A binder for the GK1464-like domain-containing protein from Bacillaceae had to cover a chemically mixed site. Its strands and loops were crowded with aspartate and glutamate, whose charges are costly to bury without a partner, yet hydrophobic side chains and exposed backbone lay among them.

Target sequence: MDNISREALISEMNDTLKHMLEKYDLDDIGIFEEEGEGNRFYLGYTVRKNGEVFMIHMPFEKDENGNLARLEKSWAIESDEVDTRGYDNLDDVFNYLEMGF

Starting minibinder, 79 residues: MRLTKEEILERAERAARRGLARFERGAPSFEVVVPADYQKDAKRRAVKLLARRGVFLASVRREPGTRVLRFEASYADMQ

A model of the two together, with the target as the first chain:
């Protein structure tokens, strides 16, 4: 089955939060999910890094059973000052954030 | 009467502050009413405002054709 249970994916993400806090030297982290237009769904994290807050998420489509199909393997970074996308992995996301924008 | 972008976002920010106060009193959900074109900006302001108090948005819902954003908040994990 190519689609992933939302609950299973969130459970896996919860298991990685402590690792991410330590690896990327974050102040805080939480799971972030957002329903978009139609069946579009965004899933990822809200982080505080050096006092600044960012949403970091990946796009999915929700099927009729509530399972998620990944649309792209790229992360987006979002805040009130930043709206960029196309990051292939979390290391690239946090390298961008380390540059101090 | 037409509001400017800044006036719309200021109203959204005030709604988020009221939502934070309700969250601190145990109400985990709140709504912000804002035109569709500004919902992304309103969400971003709410996220920043809440996070300064250790409160993150856990979920954001919107329905097509409405001006309502529904937020659910939670305390951040700080491990």
């Amino acid at each position: 089955m190519d689609n992933i249970s939302r609950e299973a994916l969130i459970s896996e993400m919860n298991d990685t939060l402590k690792h991410m806090l330590e690896k990327y030297d974050l102040d805080d982290i939480g799971i972030f999910e957002e329903e978009g237009e139609g069946n579009r769904f965004y899933l990822g994290y809200t982080v505080r890094k050096n006092g600044e807050v960012f949403m970091i998420h990946m796009p999915f489509e929700k099927d009729e059973n509530g399972n998620l199909a990944r649309l792209e393997k790229s992360w987006a970074i979002e805040s009130d000052e930043v709206d960029t996308r196309g990051y292939d992995n979390l290391d690239d996301v946090f390298n961008y954030l380390e540059m101090g924008f | 009467m037409r509001l400017t972008k800044e006036e719309i976002l200021e109203r959204a920010e005030r709604a988020a502050r009221r939502g934070l106060a309700r969250f601190e009193r145990g109400a985990p959900s709140f709504e912000v009413v804002v035109p569709a074109d500004y919902q992304k900006d309103a969400k971003r302001r709410a996220v920043k405002l809440l996070a300064r108090r250790g409160v993150f948005l856990a979920s954001v819902r919107r329905e097509p054709g409405t001006r309502v954003l529904r937020f659910e908040a939670s305390y951040a994990d700080m491990q």

All structures and binding outcomes here were computed predictions, not measurements. In the starting model, the binder's second helix faced the target's acidic residues and its second strand paired with the target's backbone. Each step made one edit to the baseline, the best design up to that point, and only improvements were carried forward.

## Step 1: R44T

Put simply, R44T was predicted to make the binder stick less tightly. On the second helix, R44 had formed salt bridges with the target's E78 and D83 and a hydrogen bond to its S79 backbone. Short, neutral threonine still lay against the target's S79 and D80 but made none of those bonds, which probably explained the loss.

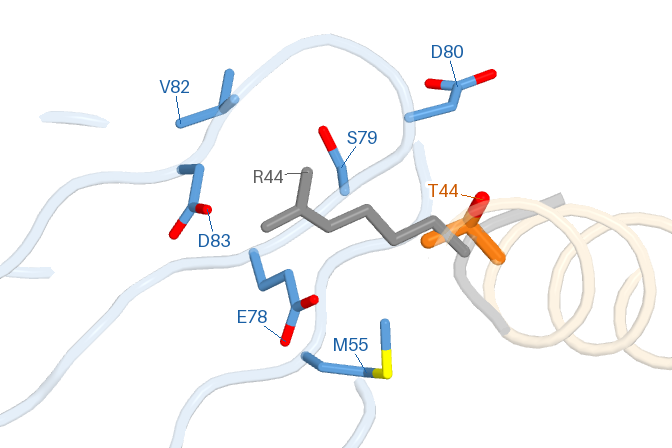
R44T near the target's E78, S79, D80 and D83, with the old side chain gray, the new one orange and target residues blue. Throughout, dashed lines are the polar contacts of just the one model drawn; a bond that most other predictions lack is treated as absent in the text.

## Step 2: R61N

Following R61N, predicted binding was reduced. R61, on the second strand, had rested against the target's E35, which asparagine hardly reached. The binder's neighboring V60 also lost contact with the target's F32. The shorter side chain may have covered too little of this edge.

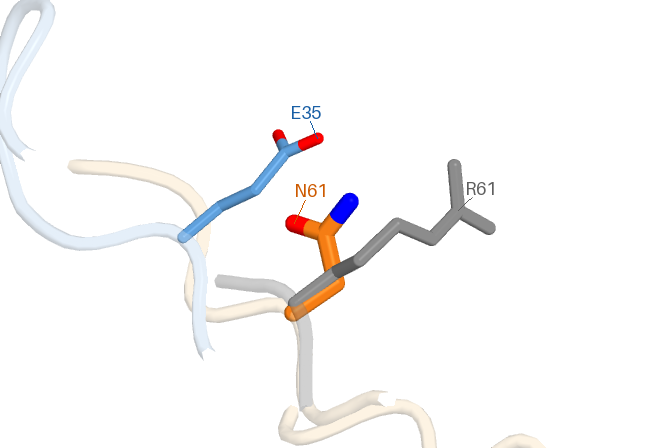
R61N beside the target's E35.

## Step 3: D77F

Grafting D77F onto the baseline greatly improved its modelled grip. In the loop near the binder's C-terminus, D77 had offered only a backbone hydrogen bond to the target's I29. Phenylalanine kept it and also settled against the target's L17, K18, L21 and I29. A ring likely suited this largely hydrophobic patch far better than a carboxylate. D77F entered the baseline.

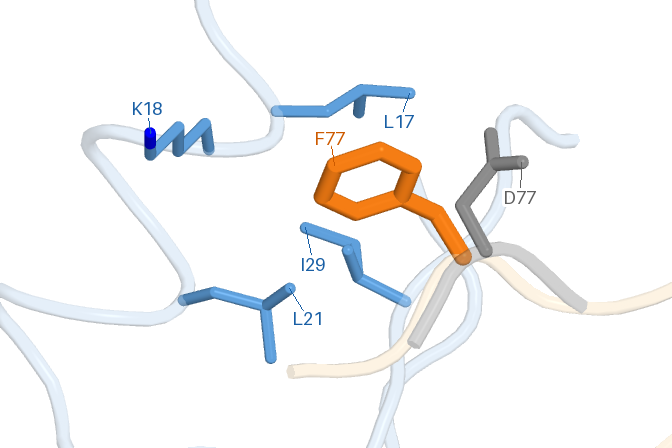
D77F with the target's L17, K18, L21 and I29.

## Step 4: A58R

A58R made the binder stick more tightly in the prediction. A58, on the second strand, had contributed a backbone hydrogen bond to the target's E33. Arginine preserved it, added a salt bridge to the same glutamate and leaned on the target's I31. These gains apparently outweighed the like charge of the target's nearby R6, and the edit was kept.

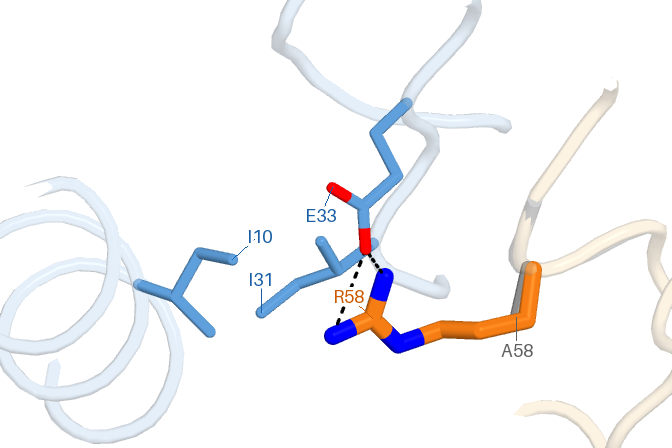
A58R with the target's I10, I31 and E33.

## Step 5: A76L

After A76L, computed binding was weaker. The loop alanine had sat against the target's D28, whereas leucine only grazed the target's D28 and R48. The pose shifted, and although new contacts formed, the binder's K40 and K48 lost their salt bridges to the target's D83 and D80. The larger side chain may not have fitted the original arrangement.

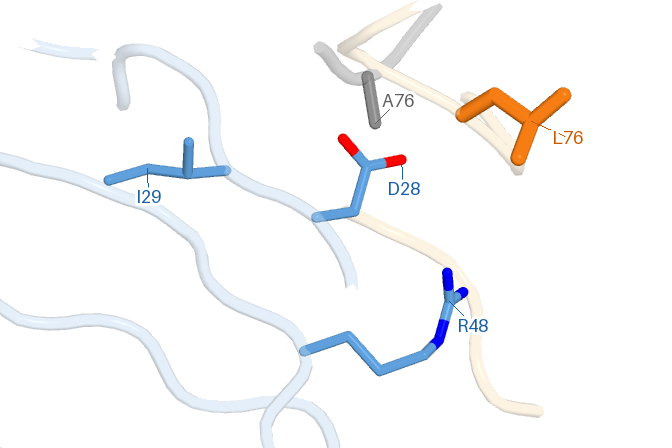
A76L near the target's D28, I29 and R48.

## Step 6: F56L

Adding F56L to the baseline loosened its predicted grip. On the second strand, F56 had spread across the target's D28, I29, G30, T46 and V47, and leucine retained only I29 and T46. The binder's L57 gained contacts with the target's F32 and T46, but in this baseline they apparently did not make up for the lost coverage.

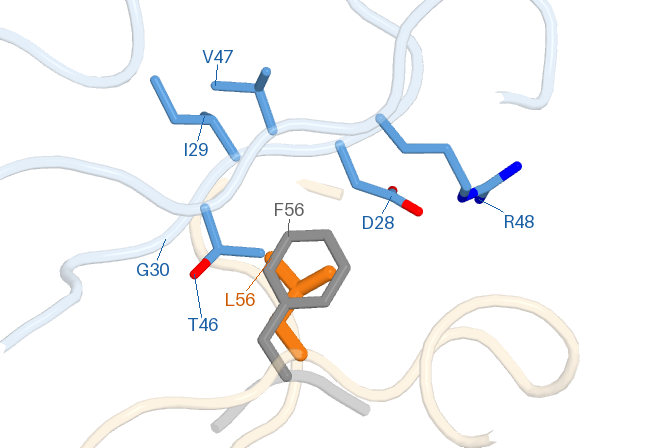
F56L with the target's D28, I29, G30, T46, V47 and R48.

## Step 7: F56Q

F56Q was expected to leave the binder less tightly attached. Glutamine hydrogen-bonded to the target's D28 and touched its T46, R48 and V53, but gave up the ring's contacts with the target's I29, G30 and V47. A polar amide seemed a poor exchange for nonpolar cover over this strand.

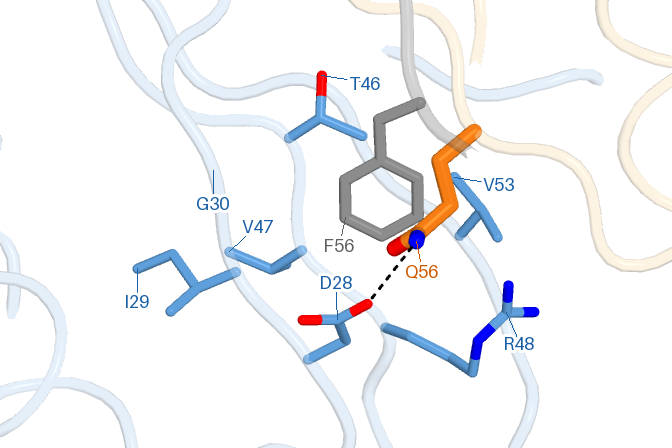
F56Q with the target's D28, I29, G30, T46, R48 and V53.

## Step 8: T66V

Following T66V, predicted binding was enhanced. Neither threonine nor valine made a lasting target contact from this third-strand position, so direct contacts did not explain the gain. Elsewhere, the binder's L57 met the target's F32 and its R62 hydrogen-bonded with the target's E35 and G36, while a few other contacts lapsed. Valine favors strands and may have acted through the binder's own fold. T66V joined the baseline.

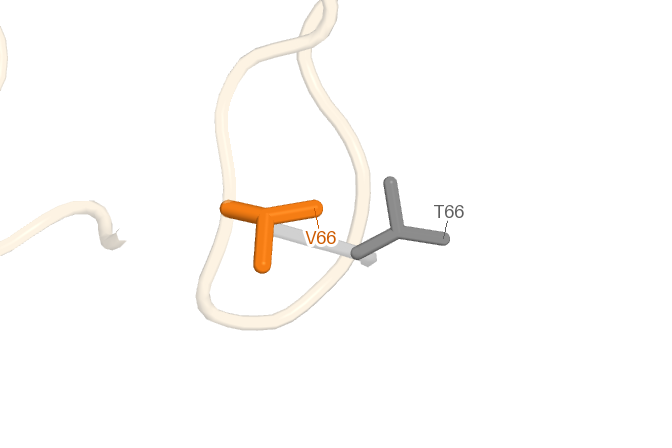
T66V, with the old binder laid onto the new pose and no target residue close enough to draw.

## Step 9: F56M

Grafting on F56M left the modelled grip about the same. Methionine covered the target's D28, I29, G30 and T46, just as phenylalanine did in this baseline. A flexible nonpolar chain could evidently stand in for the ring, suggesting that aromaticity was not essential.

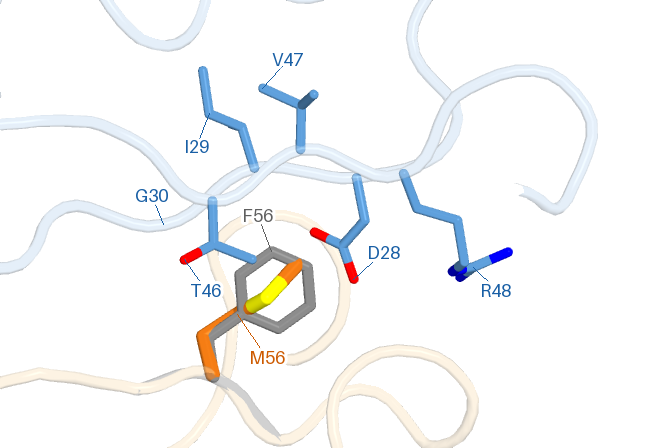
F56M with the target's D28, I29, G30 and T46.

## Step 10: R58Y

In short, R58Y was predicted to make the binder stick far less tightly. Tyrosine kept the backbone hydrogen bond to the target's E33 but lost the salt bridge, and the binder's K43 and L57 lost nonpolar contact with the target's E34 and F32, respectively. Removing the like charge near the target's R6 did not compensate. As in step 4, pairing with the glutamate seemed to matter more.

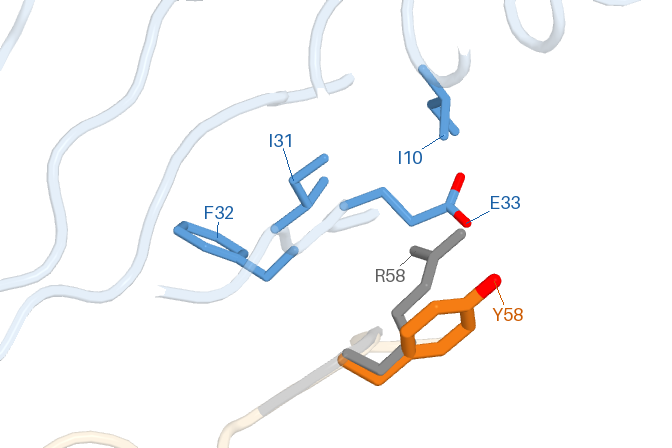
R58Y with the target's I10, I31, F32 and E33.

## Step 11: R52L

With R52L, computed binding was essentially unaltered. R52, on the second helix, had only brushed the target's R48 and V53. Leucine made firmer contact with that valine, but this small hydrophobic addition appeared to count for little.

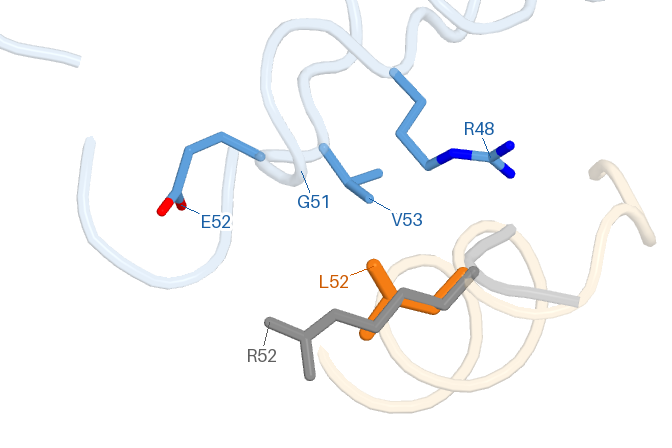
R52L near the target's R48, G51, E52 and V53.

## Step 12: F56W

Placing F56W in the baseline greatly loosened its predicted grip. Tryptophan kept phenylalanine's contacts and also reached the target's V47. However, the binder's R58 exchanged its salt bridge with the target's E33 for a hydrogen bond to the I31 backbone, and the binder's R44 left the target's D80. The bulkier ring may have disturbed the fit of its neighbors.

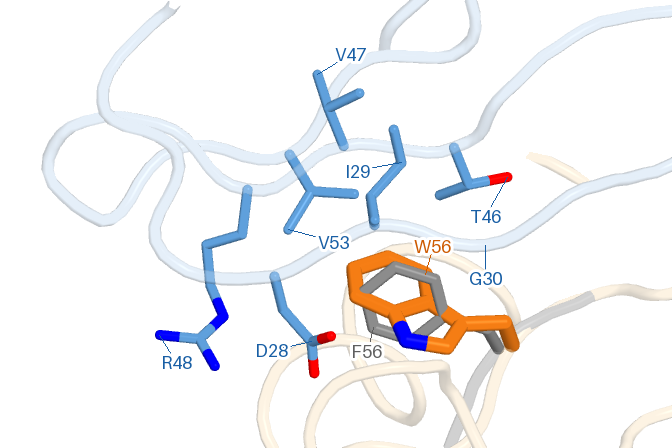
F56W with the target's D28, I29, G30, T46 and V47.

## Step 13: F56L

F56L, now in a baseline containing T66V, was predicted to stick about as before. Leucine lost the target's G30 but held D28, I29 and T46 and gained V53. It preserved more coverage than in step 6, which might explain the different outcome. The cost of an edit could thus depend on the rest of the binder.

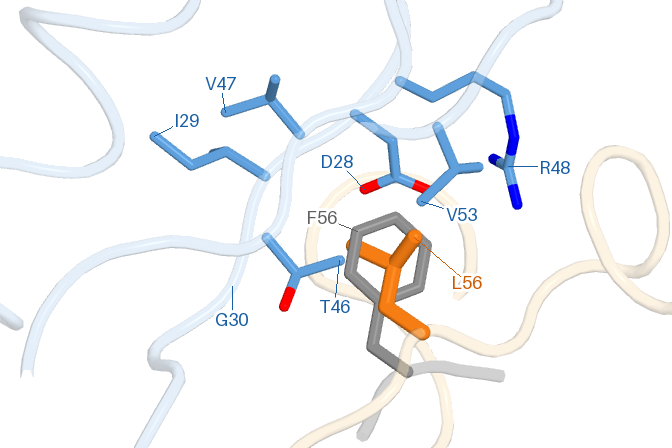
F56L with the target's D28, I29, G30, T46 and V53.

## Step 14: R61Y

Following R61Y, predicted binding was little changed. In this baseline R61 made only glancing contact with the target's E35, and tyrosine lay against it more fully. Together with step 2, this suggested that reach mattered more here than positive charge.

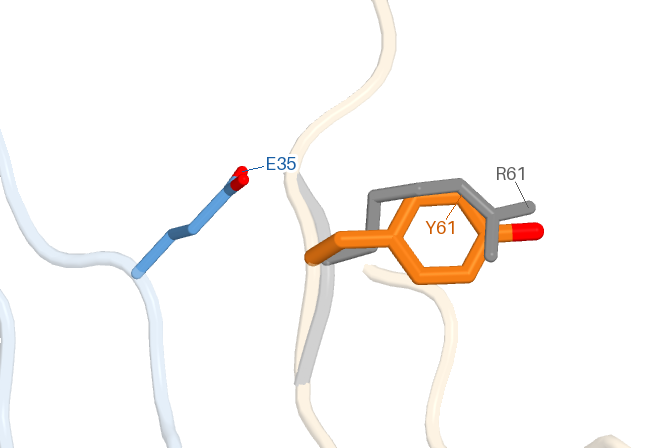
R61Y beside the target's E35.

## Step 15: A76P

Introducing A76P loosened the baseline's modelled grip. A76 had nestled against the target's D28 and hydrogen-bonded to it through the backbone. Proline, which lacks a backbone NH, lost both interactions and just skimmed the target's L17. The binder's Y75, by now occupying the hydrophobic patch, lost the target's K18 and L21, and the binder's R58 lost its salt bridge. Like leucine, proline probably disrupted how this loop sat.

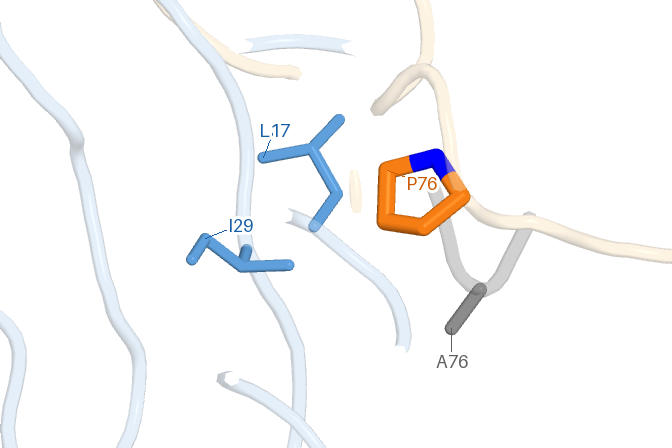
A76P near the target's L17 and I29, with the old binder laid onto the new pose.

## Step 16: K48R

K48R left the binder sticking much as before in the prediction. Lysine and arginine each formed a salt bridge from the second helix to the target's D80, so either positive group seemed adequate. An additional bridge between the binder's R52 and the target's E52 brought no clear benefit.

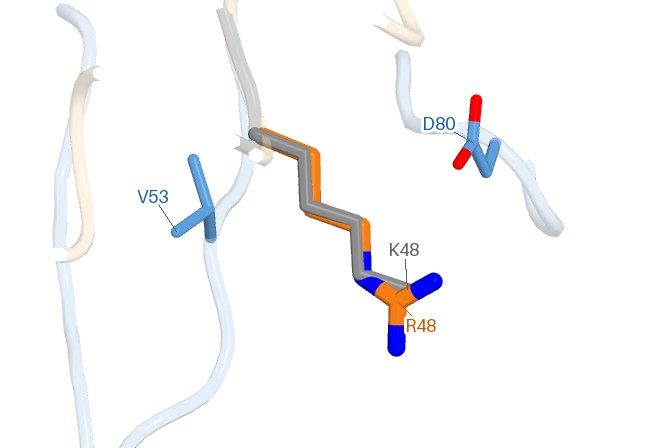
K48R with the target's V53 and D80.

## Step 17: G54V

After G54V, predicted binding fell sharply. The glycine, in the loop before the second strand, had scarcely met the target. Valine pressed against the target's D28, T46 and R48 and made a backbone hydrogen bond to D28, but the binder's F56 lost the target's D28, I29 and G30. The branched side chain may have displaced more valuable contacts or strained a turn suited to glycine.

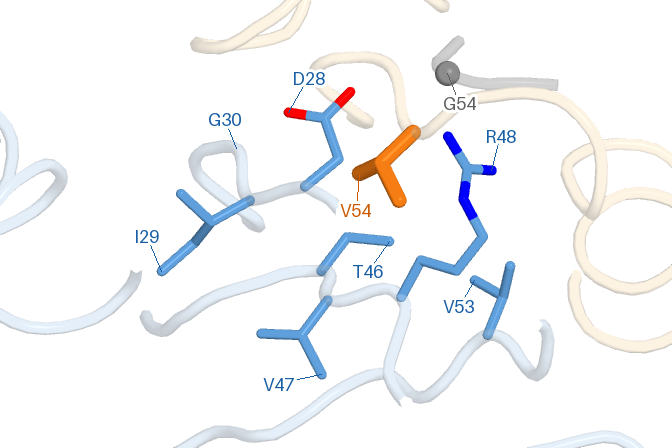
G54V near the target's D28, I29, G30, T46 and R48, with the old binder laid onto the new pose.

## Step 18: K43T

Grafting K43T onto the baseline weakened its computed grip. From the second helix, K43 had bridged the target's E34 and E78 while lying against its M55. Threonine made no persistent contact, and a new salt bridge from the binder's K40 to the target's E78 did not make up the difference. Both length and charge were probably useful here.

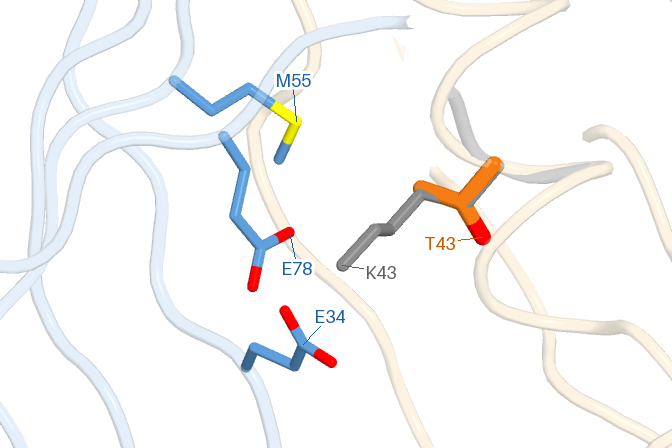
K43T with the target's E34, M55 and E78.

## Step 19: V60N

Put simply, V60N was predicted to stick about as tightly as the baseline. Both residues made backbone hydrogen bonds from the second strand to the target's E33 and E35 and rested against its E34. Asparagine added a hydrogen bond to that glutamate, while the binder's K43 lost nonpolar contact with it. The preserved strand pairing seemed to matter more than the side chain.

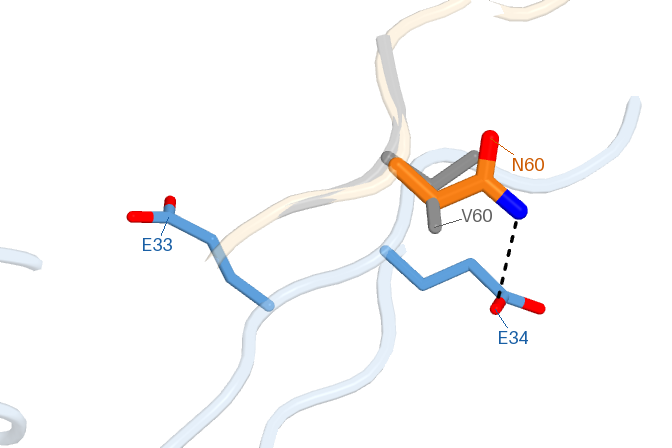
V60N with the target's E33 and E34.

## The resulting design

The best design carried D77F, A58R and T66V. It was predicted to bind far better than the starting design, with a confidently modelled interface.

Final sequence: MRLTKEEILERAERAARRGLARFERGAPSFEVVVPADYQKDAKRRAVKLLARRGVFLRSVRREPGVRVLRFEASYAFMQ

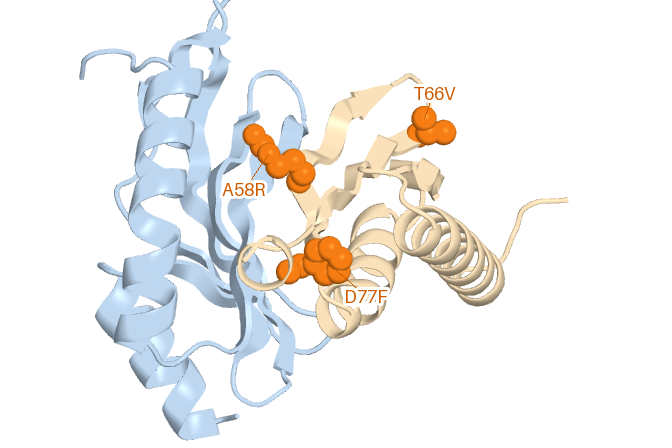
The whole final complex, with the target pale blue, the binder pale orange and side chains that differ from the start as orange spheres.

## What this target wants

The predictions favored long, positive side chains facing the target's acids. The binder's K43 paired with the target's E34 and E78, R44 with E78 and D83, and R58 with E33, while either lysine or arginine at binder position 48 served the target's D80. Threonine at 43 or 44 and tyrosine at 58 were disfavored. Backbone hydrogen bonds from binder positions 58 and 60 held the strands together, and the binder's R62 and R67 added salt bridges to the target's E37.

The models also favored an aromatic ring on the target's L17, K18, L21 and I29. D77F gave the largest predicted gain, although in the final model the binder's Y75, not F77, filled that patch. Binder position 56 suited a medium-sized nonpolar residue: phenylalanine or methionine, with leucine tolerated in only one of two baselines. Glutamine and especially tryptophan were disfavored there.

Binder positions 54 and 76 did best as glycine and alanine, since larger replacements disturbed other contacts. Valine was preferred at 66, apparently indirectly, and position 61 accepted arginine or tyrosine but fared worse with asparagine. Above all, the predictions argued against adding local contacts at the expense of the existing salt bridges and hydrophobic cover.